The surface that the binder covered on its target, an mRNA interferase from a Deltaproteobacteria bacterium, comprised part of a helix, short stretches of strand and the adjoining loops. It mixed exposed hydrophobic side chains with charged ones. The binder was a 70-residue helical minibinder, and each candidate was compared with its parent, the best design at that point. All structures and effects on binding were computed from predicted complexes, and none was measured.

Target sequence: MAGSSTAVARPRRGDVWLVALDPTVGSEIRKTRPAVIVQNDHSNRTASTTIVAPVTSRARSRLYPNEAFVRAGEGGCRLDSIVLARQIRCVDHARLVRRLGKLRPLTLAAVDRALLITLGLIDL

Starting binder: QEEKEKRKREISEEMREILEEYFELNEELVRLLASGDPANDKEIVRVAREMDSLERRFEKLMKELKKLMQ

Predicted complex (target, then binder):
């Protein structure tokens, strides 16, 4: 069996990894959960940190414009899910548990749009 | 040479068109899912299938573009 993906592999933009987010403060999303790698790949190769956008299962009937939809089965997400661009977070590589998969290009483009909206770089 | 560059431009244009269409479908899917109305279930499936089709086309174009750049 190959070694753990977290022991050797570097994160790449568009990957979905299981990420340990605790400890947190206040309304920061908690637990160990899927997250999309959104940092550029040059920095992913050279830095000890990356930037992730957490994923949560779709339990609500409403999505906000600063969220992106991921269908069940994509990127290793078992359920229809949303990417919470508002909760983007810089994390040390030590928080990366294992790689779950990779988003398809247009799904990642939707994440990119959600990030631009979140950061105020484009309007609704 | 010139044919290669023309093809690269054609692929780029098609990929931009796909992206615009995808964003429109994504907004529609979000609205449909947000409604919570089971009457929308067939439309949700249709939109999701169209988005899948766009993903397959986009991936095929990306592969072709990558080969032309080698």
């Amino acid at each position: 069996m190959a070694g753990s993906s977290t022991a050797v592999a570097r994160p790449r933009r568009g990957d979905v990894w299981l990420v340990a987010l605790d400890p947190t403060v206040g309304s920061e999303i908690r637990k160990t959960r899927p997250a999309v790698i959104v940092q550029n790949d040059h920095s992913n190769r050279t830095a000890s940190t990356t930037i992730v956008a957490p994923v949560t299962s779709r339990a609500r009937s409403r999505l906000y414009p600063n969220e992106a939809f991921v269908r069940a089965g994509e990127g290793g997400c078992r359920l229809d899910s949303i990417v919470l661009a508002r909760q983007i977070r810089c994390v040390d590589h030590a928080r990366l548990v294992r790689r779950l998969g990779k988003l398809r290009p247009l799904t990642l483009a939707a994440v990119d749009r959600a990030l631009l909206i979140t950061l105020g770089l484009i309007d609704l | 040479q010139e044919e290669k560059e023309k093809r690269k431009r054609e692929i780029s244009e098609e990929m931009r068109e796909i992206l615009e269409e995808y964003f429109e479908l994504n907004e529609e899917l979000v609205r449909l899912l947000a409604s919570g109305d089971p009457a929308n279930d067939k439309e949700i499936v249709r939109v999701a299938r169209e988005m899948d089709s766009l993903e397959r086309r986009f991936e095929k174009l990306m592969k072709e573009l990558k080969k032309l750049m080698q």

## Candidate 1: position 33

The form carrying L to D at position 33 was predicted to perform far worse against the target than the parent. Binder L33, in the first helix, had rested against the target's F69, whereas the mutant could not be placed reliably. A short, charged side chain was probably a poor partner for the aromatic ring.

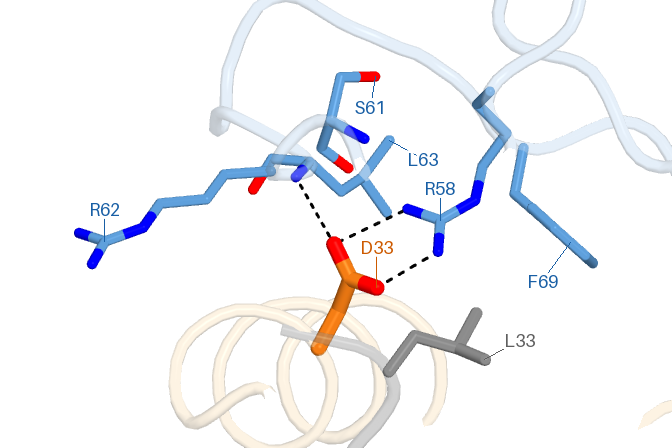
L to D at position 33 near target S61, L63 and F69, with the old side chain gray, the new one orange and target residues blue. Throughout, dashed lines are the polar contacts of just the one model drawn; the discussion ignores those that don't recur across predictions.

## Candidate 2: positions 29 and 52

With L to S at position 29 and D to E at position 52, the modelled interaction lost strength. Binder L29 had also lain against target F69, while D52, in the second helix, had formed salt bridges with target R71 and R104. No dependable pose emerged. Either the loss of hydrophobic surface or the longer acid could have been responsible.

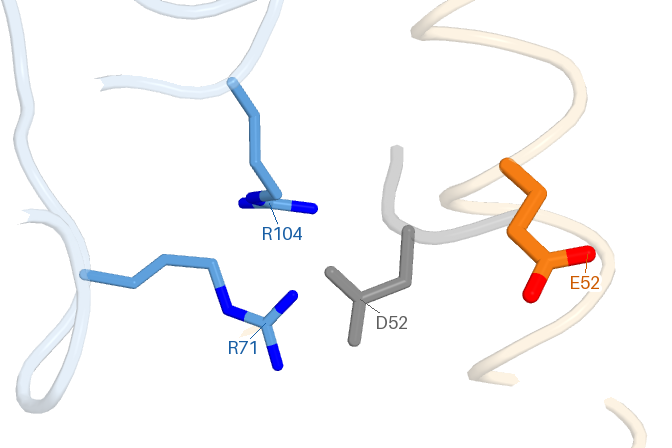
D to E at position 52, with target R71 and R104.

## Candidate 3: position 54

Mutating L to V at position 54 was expected to make the binder bind less well. The leucine had only grazed target L106, and the mutant's placement was uncertain, so the contacts explained little. Valine's lower helix propensity may have unsettled the second helix.

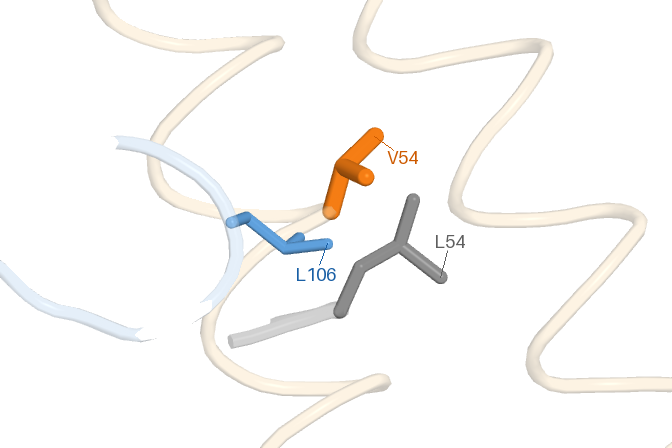
L to V at position 54, with target L106.

## Candidate 4: position 23

The predicted affinity conferred by F to Y at position 23 trailed far behind the parent's. In the first helix, F23 had lain across the target's helical residues A109, A110 and R113. The tyrosine variant had no well-defined pose, suggesting that this site could not readily accommodate an added hydroxyl.

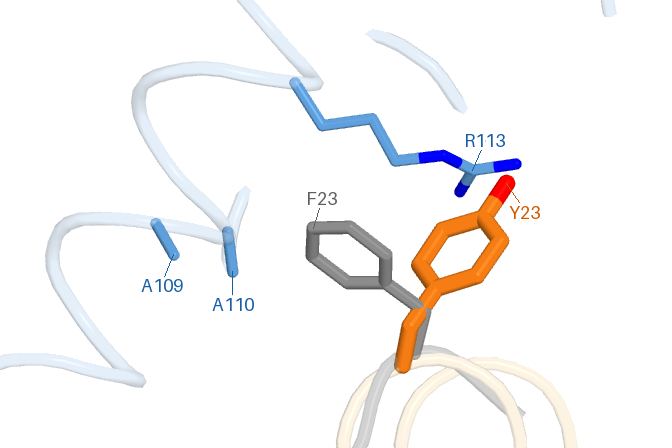
F to Y at position 23, with the variant overlaid on the earlier design's pose beside target A109, A110 and R113.

## Candidate 5: positions 34 and 48

The form combining A to R at position 34 with A to K at position 48 performed better than the parent in the prediction. Binder A34 had touched target S61; the arginine reached R60, L63 and I82 and formed a salt bridge with E67, despite the nearby positive charge of R60. In the second helix, A48 had just brushed target R71, whereas the lysine lay against F69 and paired with D80.

The pose shifted, bringing binder N26 against target A68 and A110 and into a hydrogen bond with the F69 backbone. Binder E55 lost its hydrogen bonds to the backbone of target L106 and T107, but also moved away from the like-charged E74. Long basic side chains reaching target acids plausibly helped, although their separate contributions were unknown. Both mutations were carried forward.

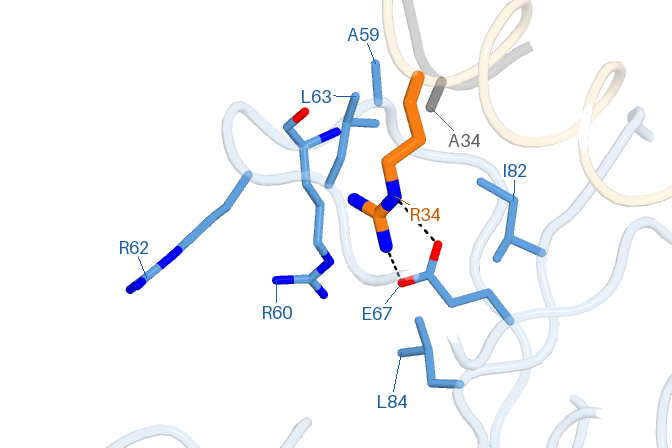
A to R at position 34, with the old binder overlaid on the new pose near target R60, L63, E67 and I82.

## Candidate 6: position 56

After R to N at position 56, the computed interaction kept about the strength of the parent's. Neither side chain at this second-helix position made a persistent contact with the target, which probably explained the tolerance. The parent was retained.

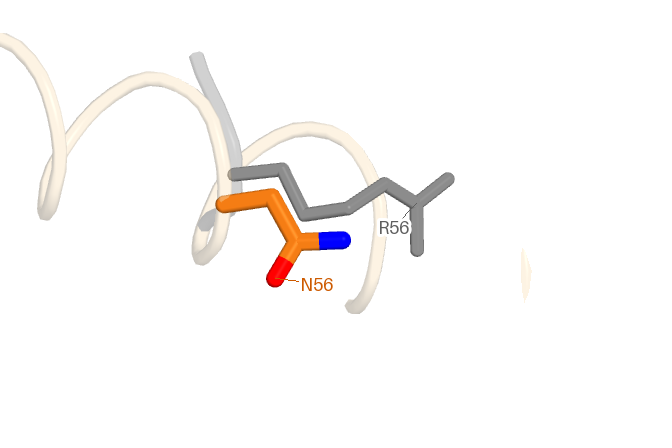
R to N at position 56, with no target residue close enough to be drawn.

## Candidate 7: position 33

With L to R at position 33, the binder was predicted to bind far more weakly. In the parent, L33 sat against target F69, D80, S81 and I82. The mutant adopted a different pose, with the arginine close to the target's equally positive R71. Together with the aspartate result, this suggested that neither charge could replace the leucine's hydrophobic packing.

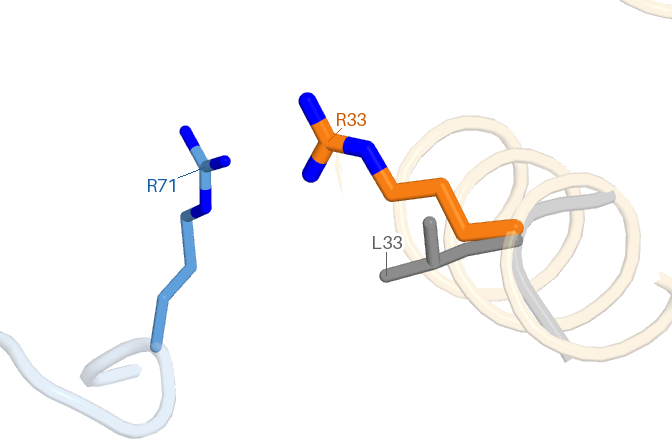
L to R at position 33, with the old binder overlaid on the new pose beside target R71.

## Candidate 8: position 55

The modelled affinity conferred by E to S at position 55 greatly exceeded the parent's. The glutamate, in the second helix, had paired with target R104 and touched L106. Serine kept the L106 contact, while binder E59 took up a salt bridge with R104 and F58 gained a contact with target P105. Binder N26 gave up its packing on target A68, F69 and A110 but gained a hydrogen bond to the E67 backbone.

A small, uncharged residue may have let the helix settle more comfortably beside the target's leucine while another acid served the arginine. This candidate became the parent.

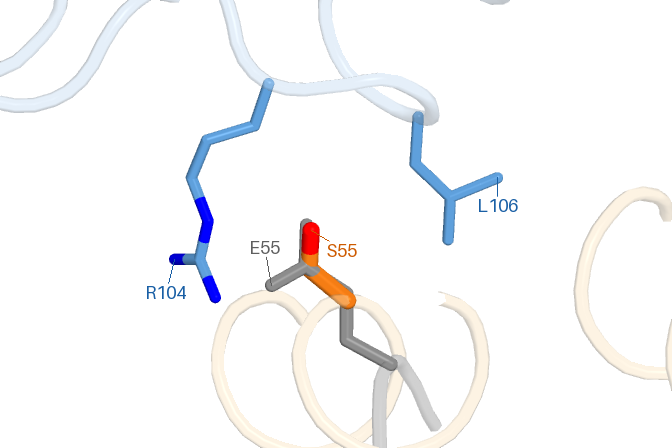
E to S at position 55, with target R104 and L106.

## Candidate 9: position 23

The form with F to A at position 23 was computed to perform far worse than the parent. Alanine kept none of the ring's contacts with target A109, A110 and R113, and the pose shifted. Since tyrosine had also fared poorly, the site appeared to need both the bulk of phenylalanine and its non-polar tip.

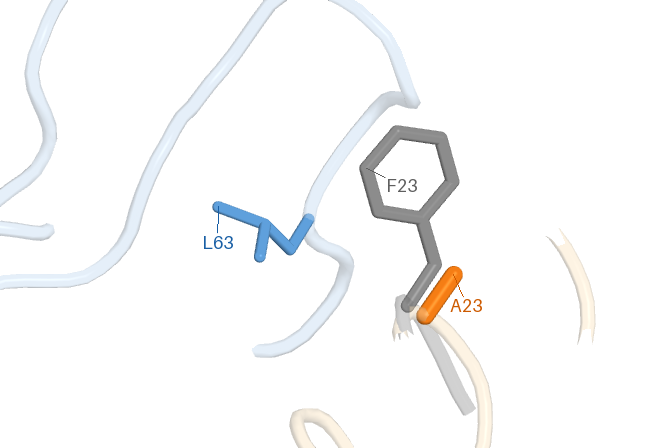
F to A at position 23, with the old binder overlaid on the new pose and target L63 drawn.

## Candidate 10: position 59

The predicted interaction of the variant with E to N at position 59 lost much of the parent's strength. Binder E59 had paired with target R104 and rested on P105; the shorter, neutral asparagine only skimmed the proline. Binder K48 also lost its backbone hydrogen bond to target R71. New contacts from binder L19 to target L106, and from binder R34 to the target's S61 backbone, apparently could not offset these losses.

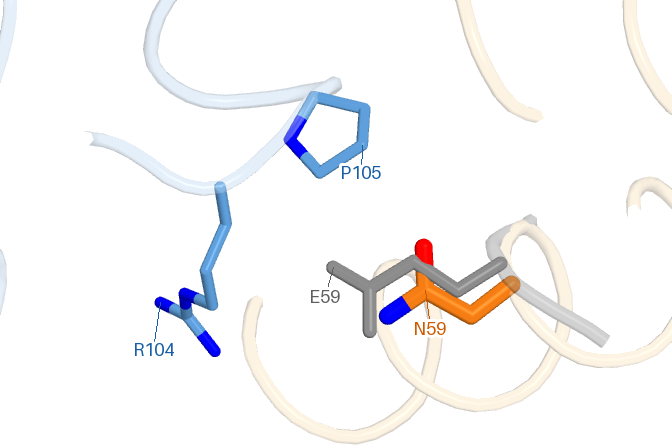
E to N at position 59, with target R104 and P105.

## Candidate 11: position 33

Given L to F at position 33, the binder was expected to bind about equally well. Phenylalanine preserved the leucine's contact with target F69 and also met S57, D80 and I82, while binder V30 gained a contact with target A68. The position seemed to accept a larger hydrophobic residue without benefiting from it, and the leucine was kept.

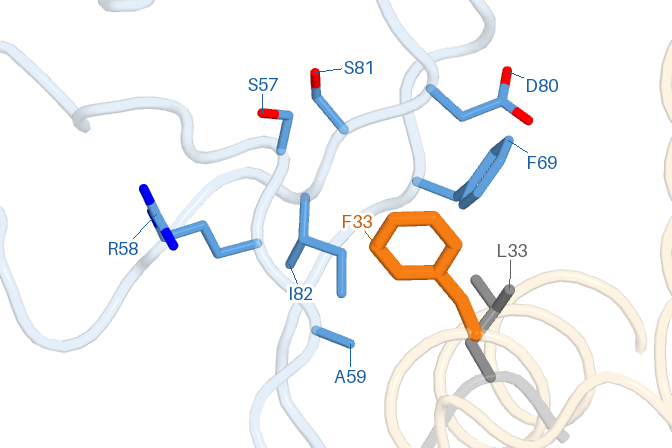
L to F at position 33, among target S57, F69, D80 and I82.

## Candidate 12: positions 27 and 29

For E to D at position 27 together with L to K at position 29, both in the first helix, the computed affinity fell far short of the parent's. The acid exchanged its contact with target P65 for a salt bridge with R113, and the lysine still touched target F69. Binder S55 gained a hydrogen bond to target R104, while K48 lost its backbone bond to target R71. Placing a charge beside F69 may have been costly, but neither mutation was tested alone.

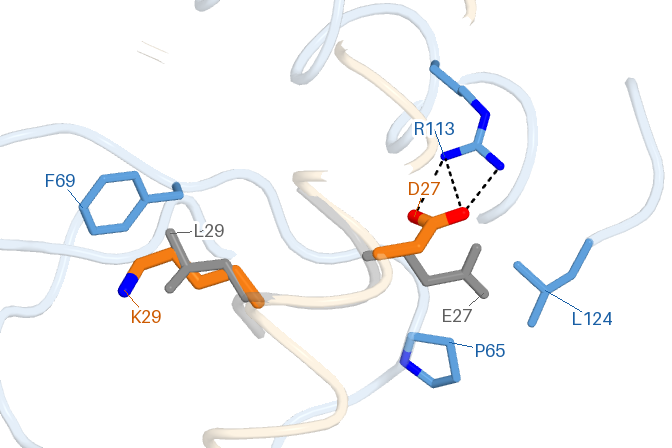
E to D at position 27 and L to K at position 29, with target P65, F69, R113 and L124.

## Candidate 13: position 58

In the prediction, the form with F to V at position 58 performed on a par with the parent. The phenylalanine, in the second helix, had covered target P105 and L106, whereas valine reached only L106. A smaller hydrophobic residue thus appeared sufficient, though the parent remained unchanged.

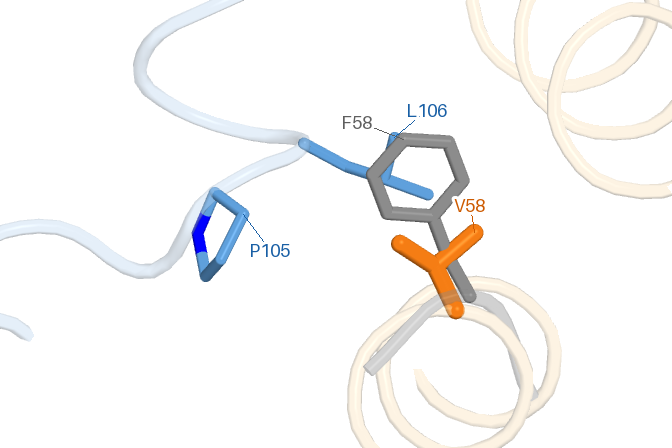
F to V at position 58, with target P105 and L106.

## Candidate 14: positions 56 and 59

With R to Y at position 56 and E to Q at position 59, the modelled interaction weakened sharply. Binder R56 had made only glancing contact with target R104, and tyrosine made no lasting contact. Glutamine kept the glutamate's contact with target P105 but not its salt bridge to R104, and binder K48 again lost its backbone bond to target R71. The earlier asparagine results pointed toward the missing charge at position 59, without excluding an effect of the tyrosine.

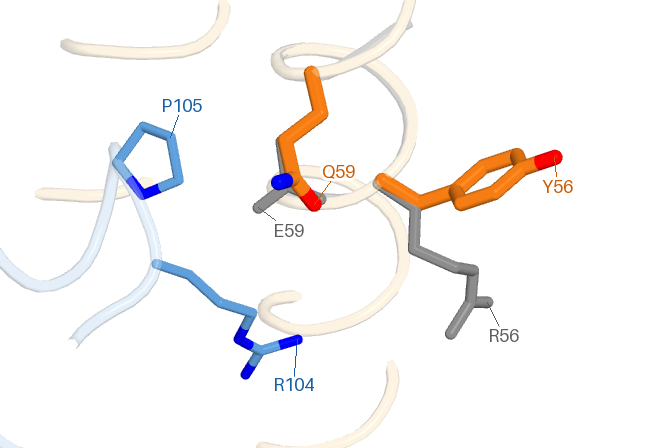
E to Q at position 59 and R to Y at position 56, with target R104 and P105.

## Candidate 15: positions 33 and 58

Introducing L to E at position 33 and F to E at position 58 was predicted to leave the binder binding far less well. Acids replaced the hydrophobic side chains that had covered target F69 and the P105–L106 pair, and no trustworthy pose was obtained. This matched the other charged substitutions at position 33, but left the effect at position 58 unresolved.

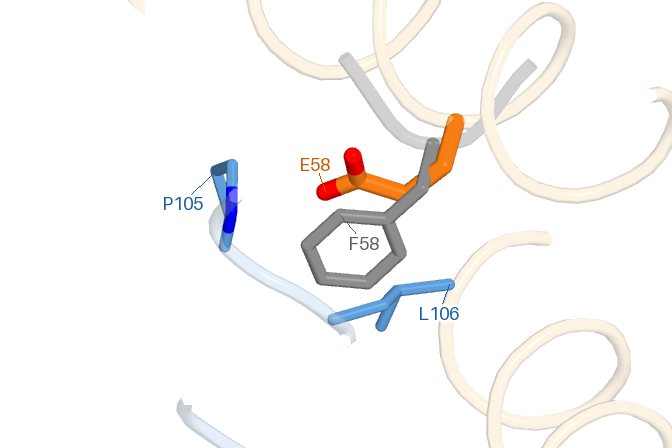
F to E at position 58, with the variant overlaid on the earlier design's pose beside target P105 and L106.

## Candidate 16: positions 59 and 62

The expected affinity conferred by E to D at position 59 and M to Q at position 62 trailed the parent's. Aspartate preserved the salt bridge with target R104, both second-helix positions still touched target P105, and binder S55 gained a hydrogen bond to R104. The contacts therefore did not explain the decline; the shorter acid or the more polar glutamine may have fitted less well.

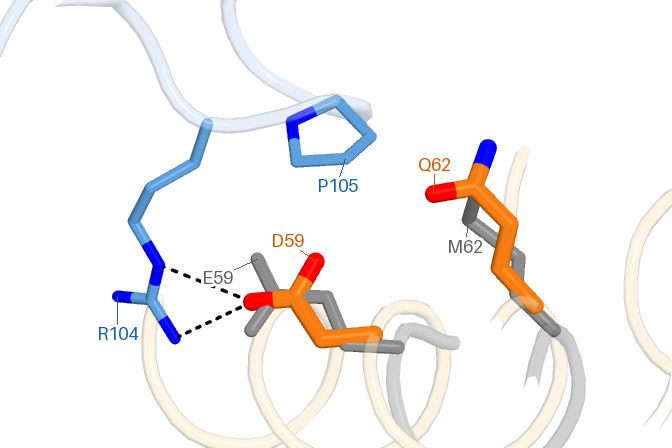
E to D at position 59 and M to Q at position 62, with target R104 and P105.

## Candidate 17: positions 26 and 30

The form bearing N to P at position 26 and V to G at position 30 was predicted to perform far worse than the parent. Binder N26 had hydrogen-bonded to the backbone of target E67 and F69, and V30 had lightly touched target Y64, P65, E67 and I82. The mutant's pose could not be established. Proline cannot donate those hydrogen bonds, and both new residues tend to destabilize helices, so either could have contributed.

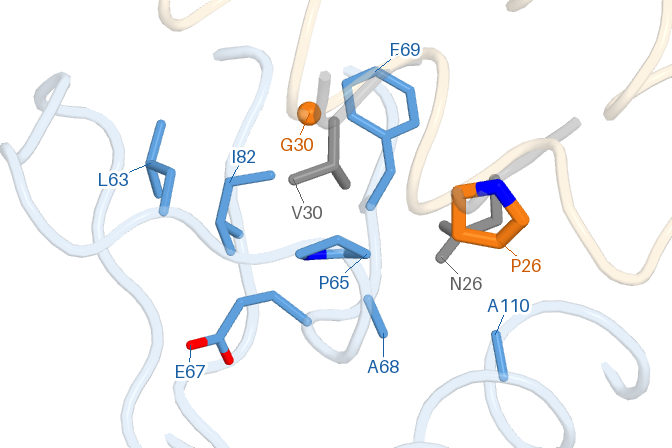
N to P at position 26 and V to G at position 30, with the variant overlaid on the earlier design's pose near target P65, E67, F69 and I82.

## The resulting design and its interface

The best design was candidate 8, which carried A to R at position 34, A to K at position 48 and E to S at position 55. It was predicted to bind far better than the starting design, with a confidently modelled interface.

Final binder: QEEKEKRKREISEEMREILEEYFELNEELVRLLRSGDPANDKEIVRVKREMDSLSRRFEKLMKELKKLMQ

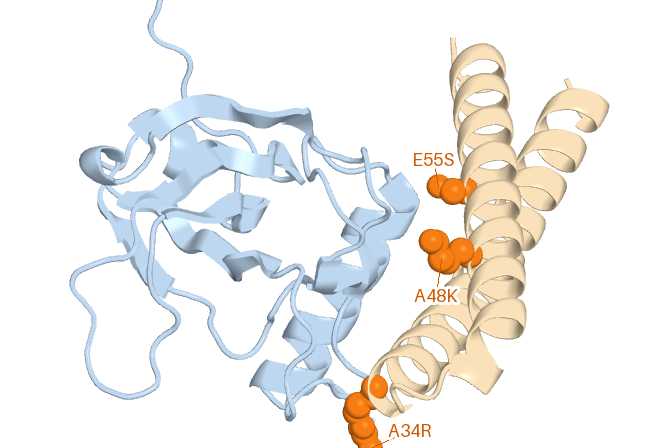
The whole final complex, with the target pale blue, the binder pale orange and the side chains that differ from the start as orange spheres.

The predictions favored hydrophobic cover for two regions of the target. Around target F69 lay binder L29, L33 and M51, with leucine or phenylalanine accepted at position 33. Along the target's helix, binder F23 covered A109, A110 and R113, supported by Y22 on L106 and A110, while F58 and M62 covered P105. Valine could substitute at position 58, and a small serine was preferred to glutamate at position 55, beside target L106.

Among the polar contacts, the predictions favored glutamate at binder position 59, which joined D52 in pairing with target R104, and retained N26 against the backbone of target E67 and F69. Binder R34 and K48 were favored as a pair, with R34 finally bonded to the backbone of target L63 and K48 paired with target D80. The changes they disfavored were charge at position 33, tyrosine or alanine at 23, neutral amides at 59, valine at 54 and, on evidence from paired mutations only, polar residues at 29 and helix-breaking residues at 26 and 30.